Side-chain variations in a minibinder for Entamoeba proteasome assembly chaperone 3

The target is proteasome assembly chaperone 3 from Entamoeba.

Target sequence: MASTKPSYSLIKGTEKQYTITTTISSDHLINVSITQYSDTQTMLICLSDCGCFSQWVVCTQTSTELRFGKSNSQNPFPTALSRQLFSLLGGVETLIVAIGIRNPSPEKLKLIASSIQRVLSSALHDISQQLPHLN

Starting binder sequence: NVEGLPKEKQLEYYEEEARKVSRKMGKVNEGENSGKDIERLRELTQEFLSLGDKYKAVKRSLQ

The two are predicted to dock like this:
Amino acid sequence: MASTKPSYSLIKGTEKQYTITTTISSDHLINVSITQYSDTQTMLICLSDCGCFSQWVVCTQTSTELRFGKSNSQNPFPTALSRQLFSLLGGVETLIVAIGIRNPSPEKLKLIASSIQRVLSSALHDISQQLPHLN
Amino acid sequence: NVEGLPKEKQLEYYEEEARKVSRKMGKVNEGENSGKDIERLRELTQEFLSLGDKYKAVKRSLQ
């Protein structure tokens, strides 16, 4: 009788925006926030297990760019994760991913991406009904 | 004045300022999220992106 539904919270902001928060258990607890800024079709995803961010990636349909932080050709975790997250979003013009993850690995990439996919699938139905079909 | 510094020092400056902003964002992200926190995160994100743009402009000028 294991639950497959993701645990998350939806918080409405005071400036016509909202955020979805969750946590992901790994070697450290990963705090996740996913914020939609409805006026610009921009989404911000913050991922941290250490209290700060060391890498910042900006994705558009045509680019994935590490805007801040060091690239590591042997471990392309920030750009690979961010591109995969962007591919889940459909209709978002800009995705910004702030990353502060210790000991990055392919296993963590898969865990984070699948966890966010589940949360977004559950929440995006409600969000899309509020945005594109409101008269 | 940052623009008067050698380009390598400008990069170091923008990196340090971005680290300061990143620590502030980390504290907001780990706290209880609220309407105030969402707006503060937007402000910090805009500051971070501006620093990133300045960093990239300097880095491109070194190529």

All structures and binding outcomes described here come from computational prediction, not from measurement.

1. The first round makes the binder mutation E32M, at a loop glutamate that has no consistent contact with the target. Predicted affinity rises sharply, and this variant becomes the incumbent, the best design so far and the basis for further mutation. The methionine lies against target strand residues I11 and T19, while binder N33 leaves I11. A nonpolar chain probably covers this patch better than a carboxylate, which prefers water.

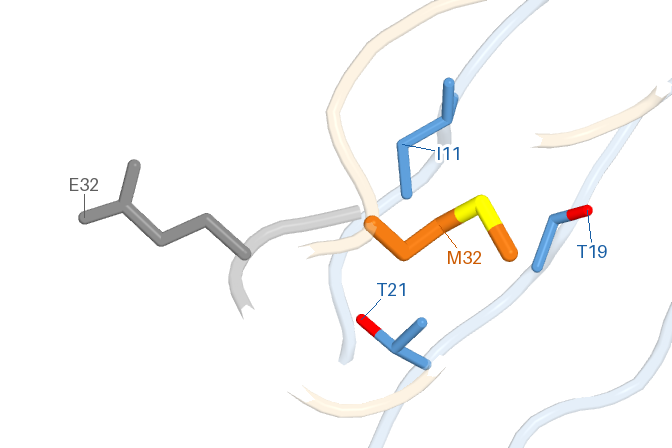
Binder mutation E32M, with the old side chain in gray, the new one in orange, and target I11, T19 and T21 in blue. The close-ups each come from a single predicted structure, whose polar contacts are dashed; the text follows the consensus of the predictions, so the two can differ.

2. T45E replaces a threonine in the binder's second helix that touches target W56 and I96. The variant is far inferior by the score, so threonine stays. The glutamate sits against target L44 and I96, where the likely cost is stripping water from a charge among hydrocarbon side chains.

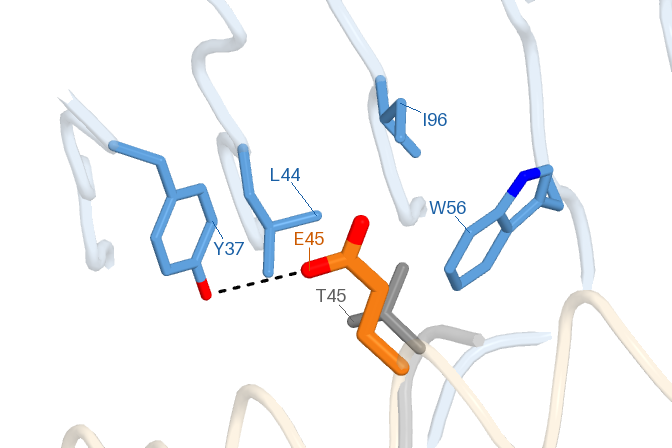
Binder mutation T45E with target Y37, L44, W56 and I96.

3. S22Q+I38T alters both binder helices. S22 hydrogen-bonds to the backbone of target F53; I38 contacts target I11, Q17, Y18, T19 and Y37, with a backbone hydrogen bond to Y37. The pair is predicted to bind much more weakly and is dropped. Q22 trades its hydrogen bond for contact with target F53 and W56, and T38 retains only target Q17. Either loss could be responsible.

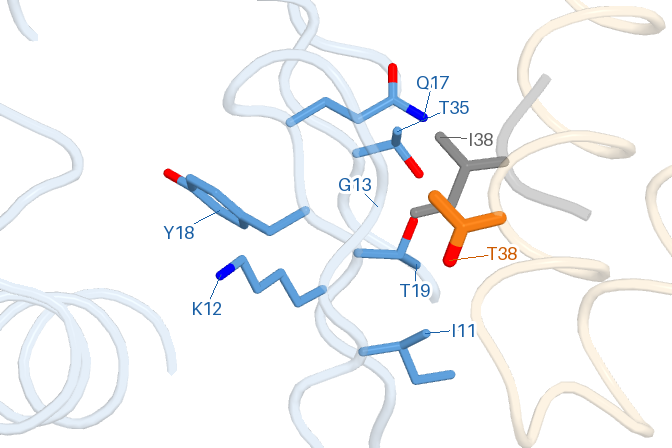
Binder mutation I38T with target residues including I11, Q17, Y18 and T19.

4. I38W puts tryptophan in place of the same isoleucine, which spans the target strands bearing I11, T19 and Y37. Predicted affinity falls steeply, and the incumbent stands. The model finds no reliable placement for the binder, so new contacts cannot be read. The rigid indole may be too bulky for the site.

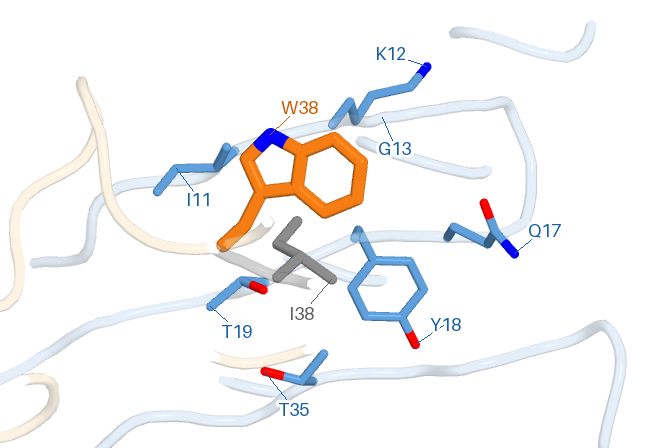
Binder mutation I38W with target residues including G13, Q17 and T19.

5. I38K+F48D introduces charges at that isoleucine and at binder F48, which rests on target W56 and F68. By the model, this variant is far less likely to bind, and it is set aside. Its predicted complex is too uncertain to interpret. Burying either charge could be costly, but their effects cannot be separated.

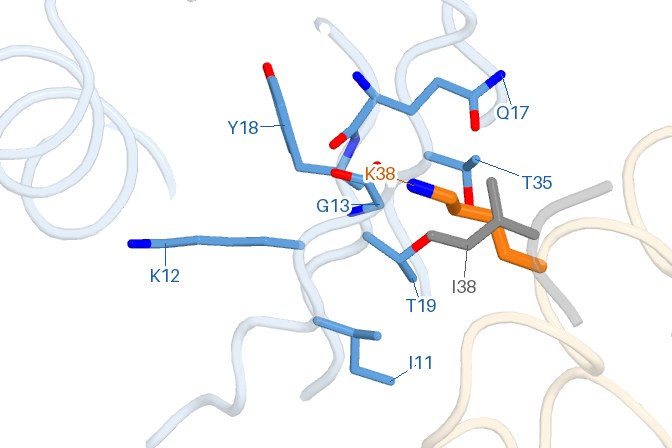
Binder mutation I38K with target residues including I11, K12 and Y18.

6. G35S+G52A replaces two glycines in the binder's second helix. G35 only grazes target I11, K12 and G13, and G52 has no regular partner. The pair is superior by the score, and both mutations are carried forward. S35 meets target G13 and A52 meets target F68; binder N29 also picks up target F53, while binder M32 loses target I11. The small side chains may fill gaps and steady the helix, since glycine favors flexibility, though neither can be credited alone.

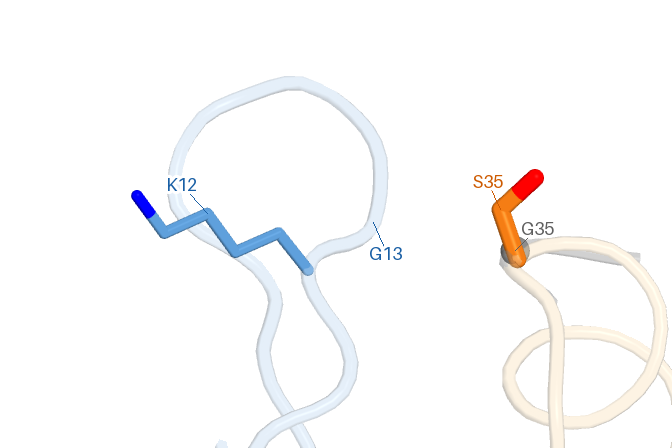
Binder mutation G35S with target K12 and G13.

7. M25Q+F48D makes two binder positions polar: M25, which touches target F53 and W56, and F48, which touches target W56 and F68. Predicted affinity falls, and neither mutation is kept. Q25 retains both neighbors, whereas D48 reaches only W56. An amide and a carboxylate are plausibly a poorer combined match for this aromatic surface.

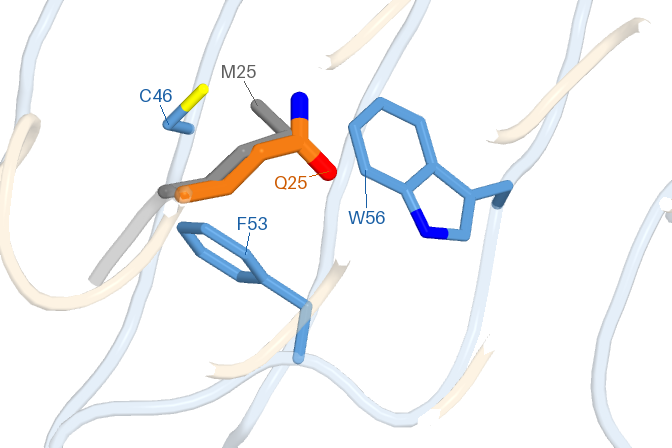
Binder mutation M25Q with target C46, F53 and W56.

8. N29I+F48Q changes binder N29, which hydrogen-bonds to target S33 and touches F53, along with the phenylalanine lying on target W56 and F68. The variant is predicted to bind more tightly and becomes the incumbent. I29 gives up the hydrogen bond but fits against target S33, C46 and F53, while Q48 keeps only W56. Binder S22 and M32 regain packing with target F53 and I11, respectively, and binder T45 loses target W56. Better nonpolar contact at position 29 may outweigh the lost ring, although the mutations are not tested separately.

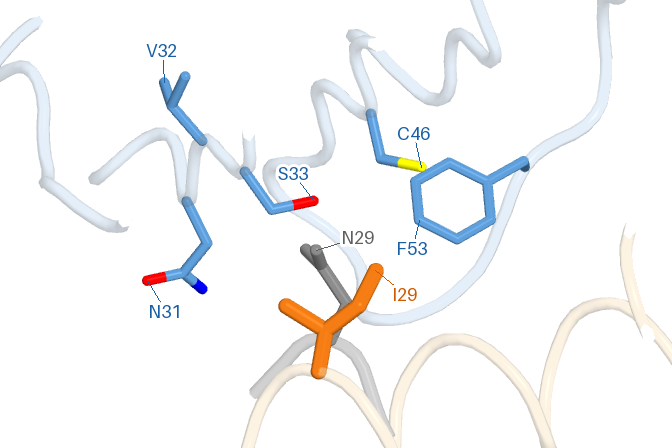
Binder mutation N29I with target residues including S33, C46 and F53.

9. M25Y+Q48Y installs tyrosines at binder M25, beside target F53 and W56, and binder Q48, also beside W56. The score ranks the result far below the incumbent, which remains. Y25 adds target L44 and C46, and Y48 adds F68, but binder S22, I29 and T45 lose packing with target F53, S33 and L44, respectively. The larger rings may shift the helices enough to loosen neighboring contacts.

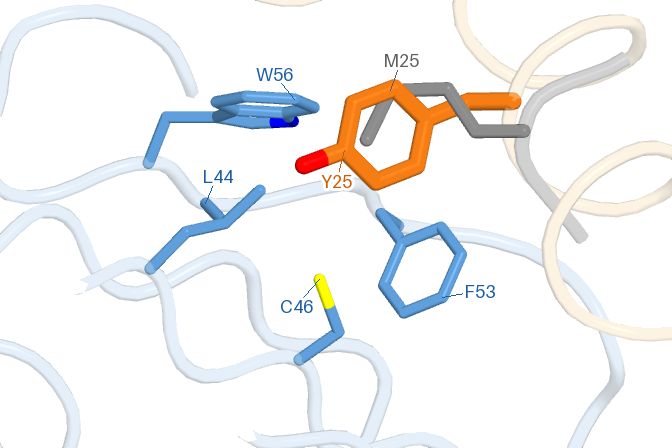
Binder mutation M25Y with target L44, C46, F53 and W56.

10. I38T+A52F shrinks the binder isoleucine lying across the target strands and enlarges the alanine next to target F68. The model makes this pair less likely to bind, so it is not retained. T38 hydrogen-bonds to target T19 and holds on to Y37, but no longer reaches I11, Q17 or Y18. F52 adds target W56, while binder A18 and L49 lose target F68 and R67, respectively. Reduced coverage at position 38 and crowding at 52 are both plausible causes.

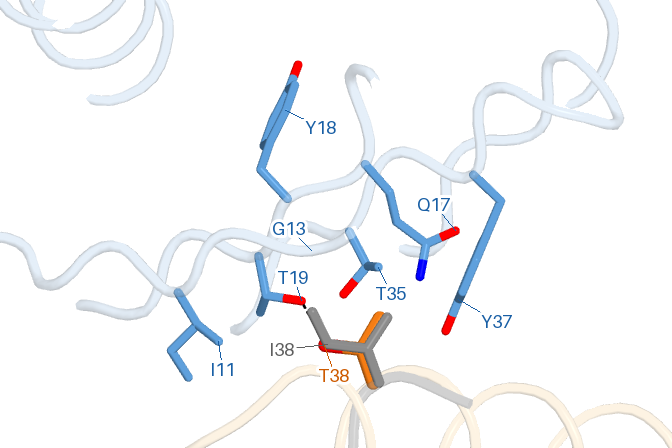
Binder mutation I38T with target residues including Q17, T19 and Y37.

11. I38M offers a flexible nonpolar chain where isoleucine contacts target I11, Q17, Y18, T19 and Y37. Predicted affinity is essentially unchanged, and isoleucine stays. Methionine preserves those contacts and extends to target K12, G13 and T35, while binder S22 loses packing with target F53. It seems to adapt to the site, although its wider reach brings no net gain.

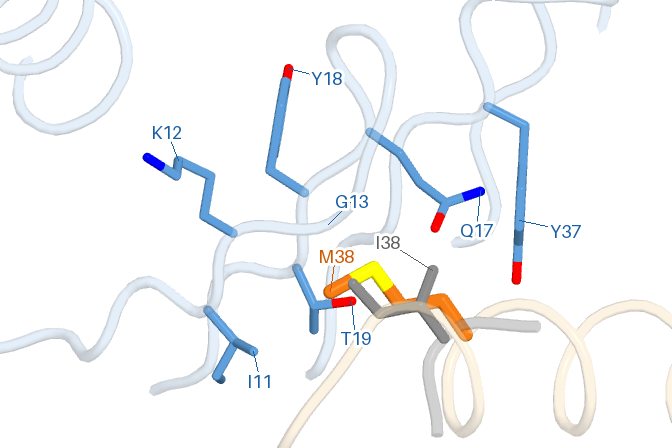
Binder mutation I38M with target residues including I11, G13, T19 and Y37.

12. M32I exchanges the binder's loop methionine, which lies on target I11 and T19, for a branched residue. The two designs are about level by the score, so methionine is kept. I32 touches only T19, and binder L49 gains target V58. A medium-sized nonpolar group over T19 may be most of what this position needs.

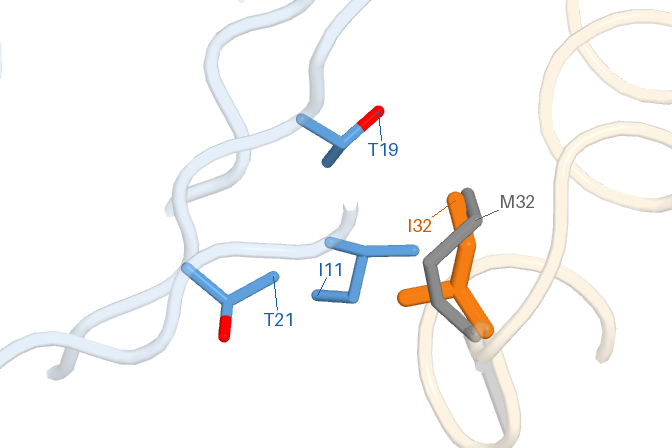
Binder mutation M32I with target I11, T19 and T21.

13. I38E places an acid where the binder's isoleucine covers target I11, Y18 and their neighbors. This variant is predicted to bind far more weakly and is discarded. The glutamate hydrogen-bonds to target Q17 and touches T35, but most of the former packing disappears, as do the backbone hydrogen bonds between target Y37 and binder positions 38 and 42. The new polar contact apparently cannot repay those losses.

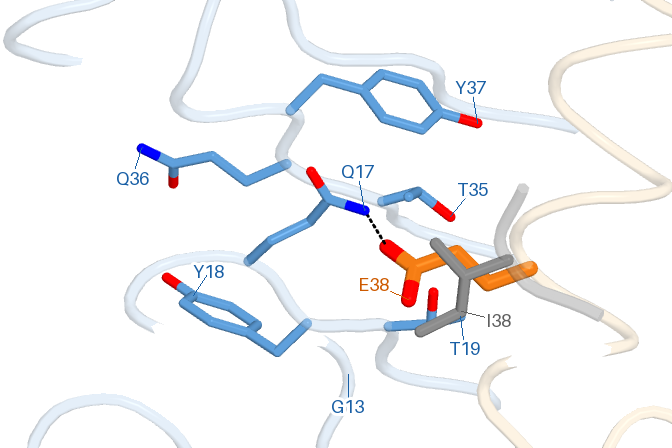
Binder mutation I38E with target residues including Q17, T35 and Y37.

14. I29Y+I38L changes two binder isoleucines, one against target S33, C46 and F53, the other against the patch around target T19. A large fall in predicted affinity leaves the incumbent in place. Y29 leaves S33 and hydrogen-bonds to the backbone of target N31 and S48. L38 gains target T35 but stops packing against I11 and Y37, and binder M32 also loses I11. Tyrosine's bulk or leucine's different branching could disturb the fit.

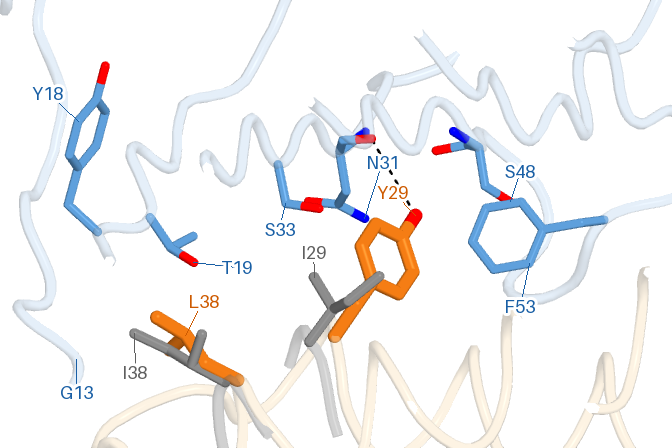
Binder mutations I29Y+I38L with target residues including Y18, T19, N31, S48 and F53.

15. M32I+Q48W combines the loop substitution over target I11 and T19 with tryptophan at binder Q48, a neighbor of target W56. The pair proves far inferior by the score and is rejected. I32 again keeps only T19. W48 reaches target W56, R67 and F68, but binder S22 and M25 lose packing with target F53, and binder T45 with target L44. Since M32I alone is neutral, tryptophan is the likelier cause, perhaps by wedging the surfaces apart.

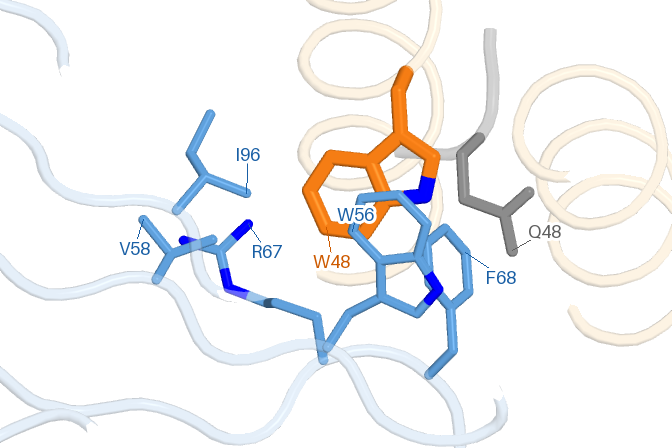
Binder mutation Q48W with target residues including W56, R67 and F68.

16. M32W+S34R enlarges two binder loop residues: M32, on target I11 and T19, and S34, which merely brushes I11. Binding becomes much less likely by the model, and the loop stays as it was. W32 keeps the same partners and R34 remains peripheral, while binder I38 loses target I11 and binder T45 gains target W56. Crowding is possible, but these small shifts do not clearly explain so large a drop.

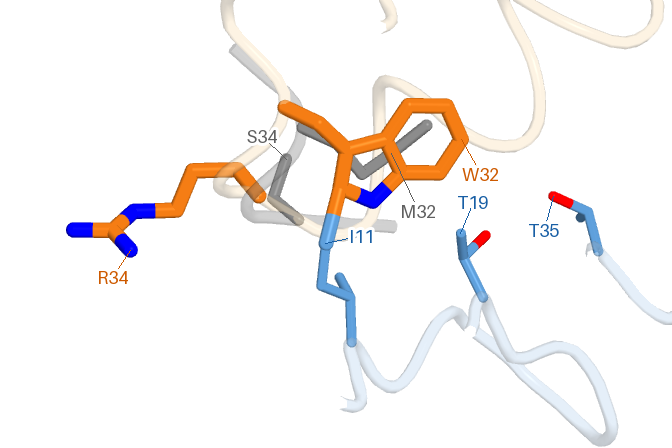
Binder mutations M32W+S34R with target I11, T19 and T35.

17. L41F+K56Q alters binder L41, which contacts target L44, and binder K56, which forms a salt bridge with target E65 near the like-charged R67. Predicted affinity falls a long way, and neither mutation is adopted. F41 adds target C46, while Q56 loses the salt bridge and only skims R67. The missing charge pair, an oversized ring, or both may be to blame.

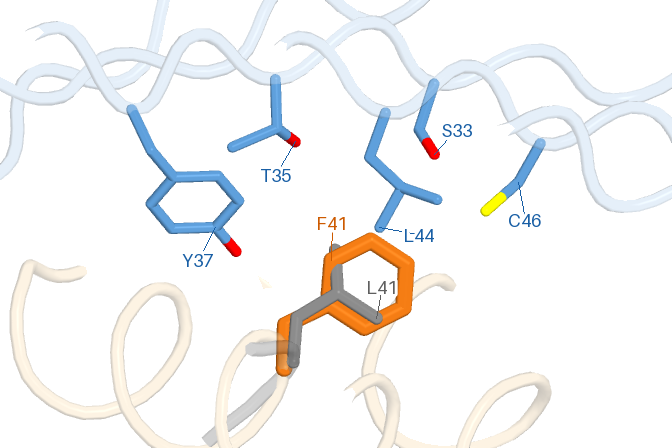
Binder mutation L41F with target residues including Y37, L44 and C46.

18. L41Y changes only the binder leucine that rests on target L44. The variant is predicted to bind much more weakly, so leucine remains. Tyrosine hydrogen-bonds to target S33 and touches L44 and C46, yet binder I38, T45 and L49 lose target Q17, I96 and R67, respectively. A ring here probably displaces the second helix, which would also fit the preceding round.

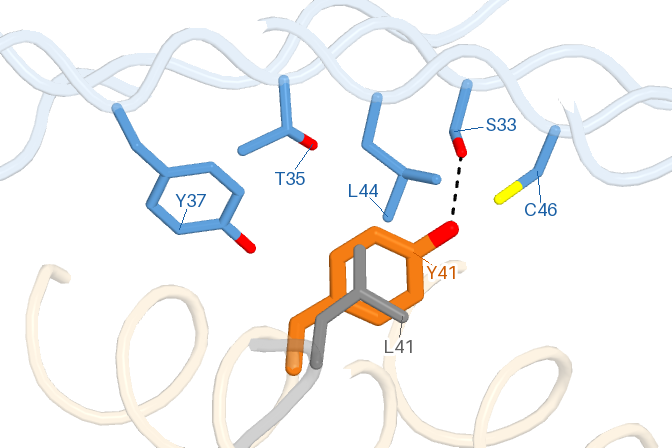
Binder mutation L41Y with target residues including S33, L44 and C46.

The best design overall is the incumbent from round 8, E32M+G35S+G52A+N29I+F48Q. It is far superior to the starting binder by the score, and its interface is predicted with confidence.

Final binder sequence: NVEGLPKEKQLEYYEEEARKVSRKMGKVIEGMNSSKDIERLRELTQEQLSLADKYKAVKRSLQ

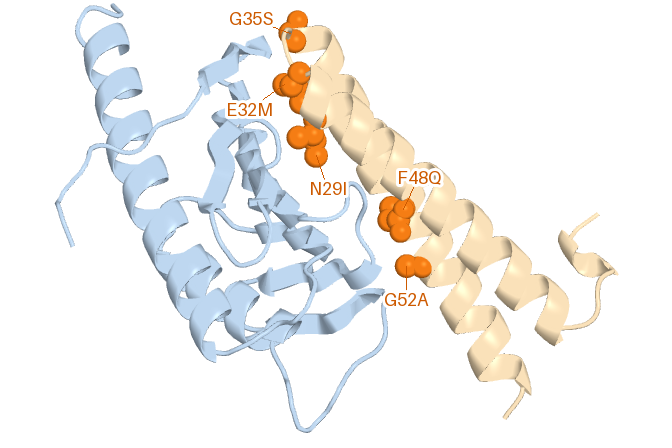
The whole final complex, with the target in pale blue, the binder in pale orange, and side chains that differ from the start as orange spheres.

The predictions favor medium-sized nonpolar side chains against this target's strands. On the binder, that means isoleucine or methionine at 38, methionine or isoleucine at 32, and leucine at 41. Threonine is preferred to glutamate at 45. Isoleucine at 29 with glutamine at 48, and serine at 35 with alanine at 52, are supported as pairs.

Around these positions, the favored design keeps binder M25 against target F53 and W56, and binder A18 and Y55 against target F68. Binder S22 and E39 hydrogen-bond to the target's F53 backbone and Q17, respectively. Binder R42, D53 and K56 form salt bridges with target D39, R67 and E65, in that order. None of these residues is tested by a single mutation.

The predictions disfavor charge at binder positions 38 and 45, tryptophan at 38 and probably 48, and tyrosine at 41. Aspartate at 48 and new aromatic rings at 25, 29, 32 and 52 also fare poorly, though only in combinations. Larger side chains often gain local contacts while others are lost, so the model's preference is for residues that cover their own patch and leave the rest of the interface seated.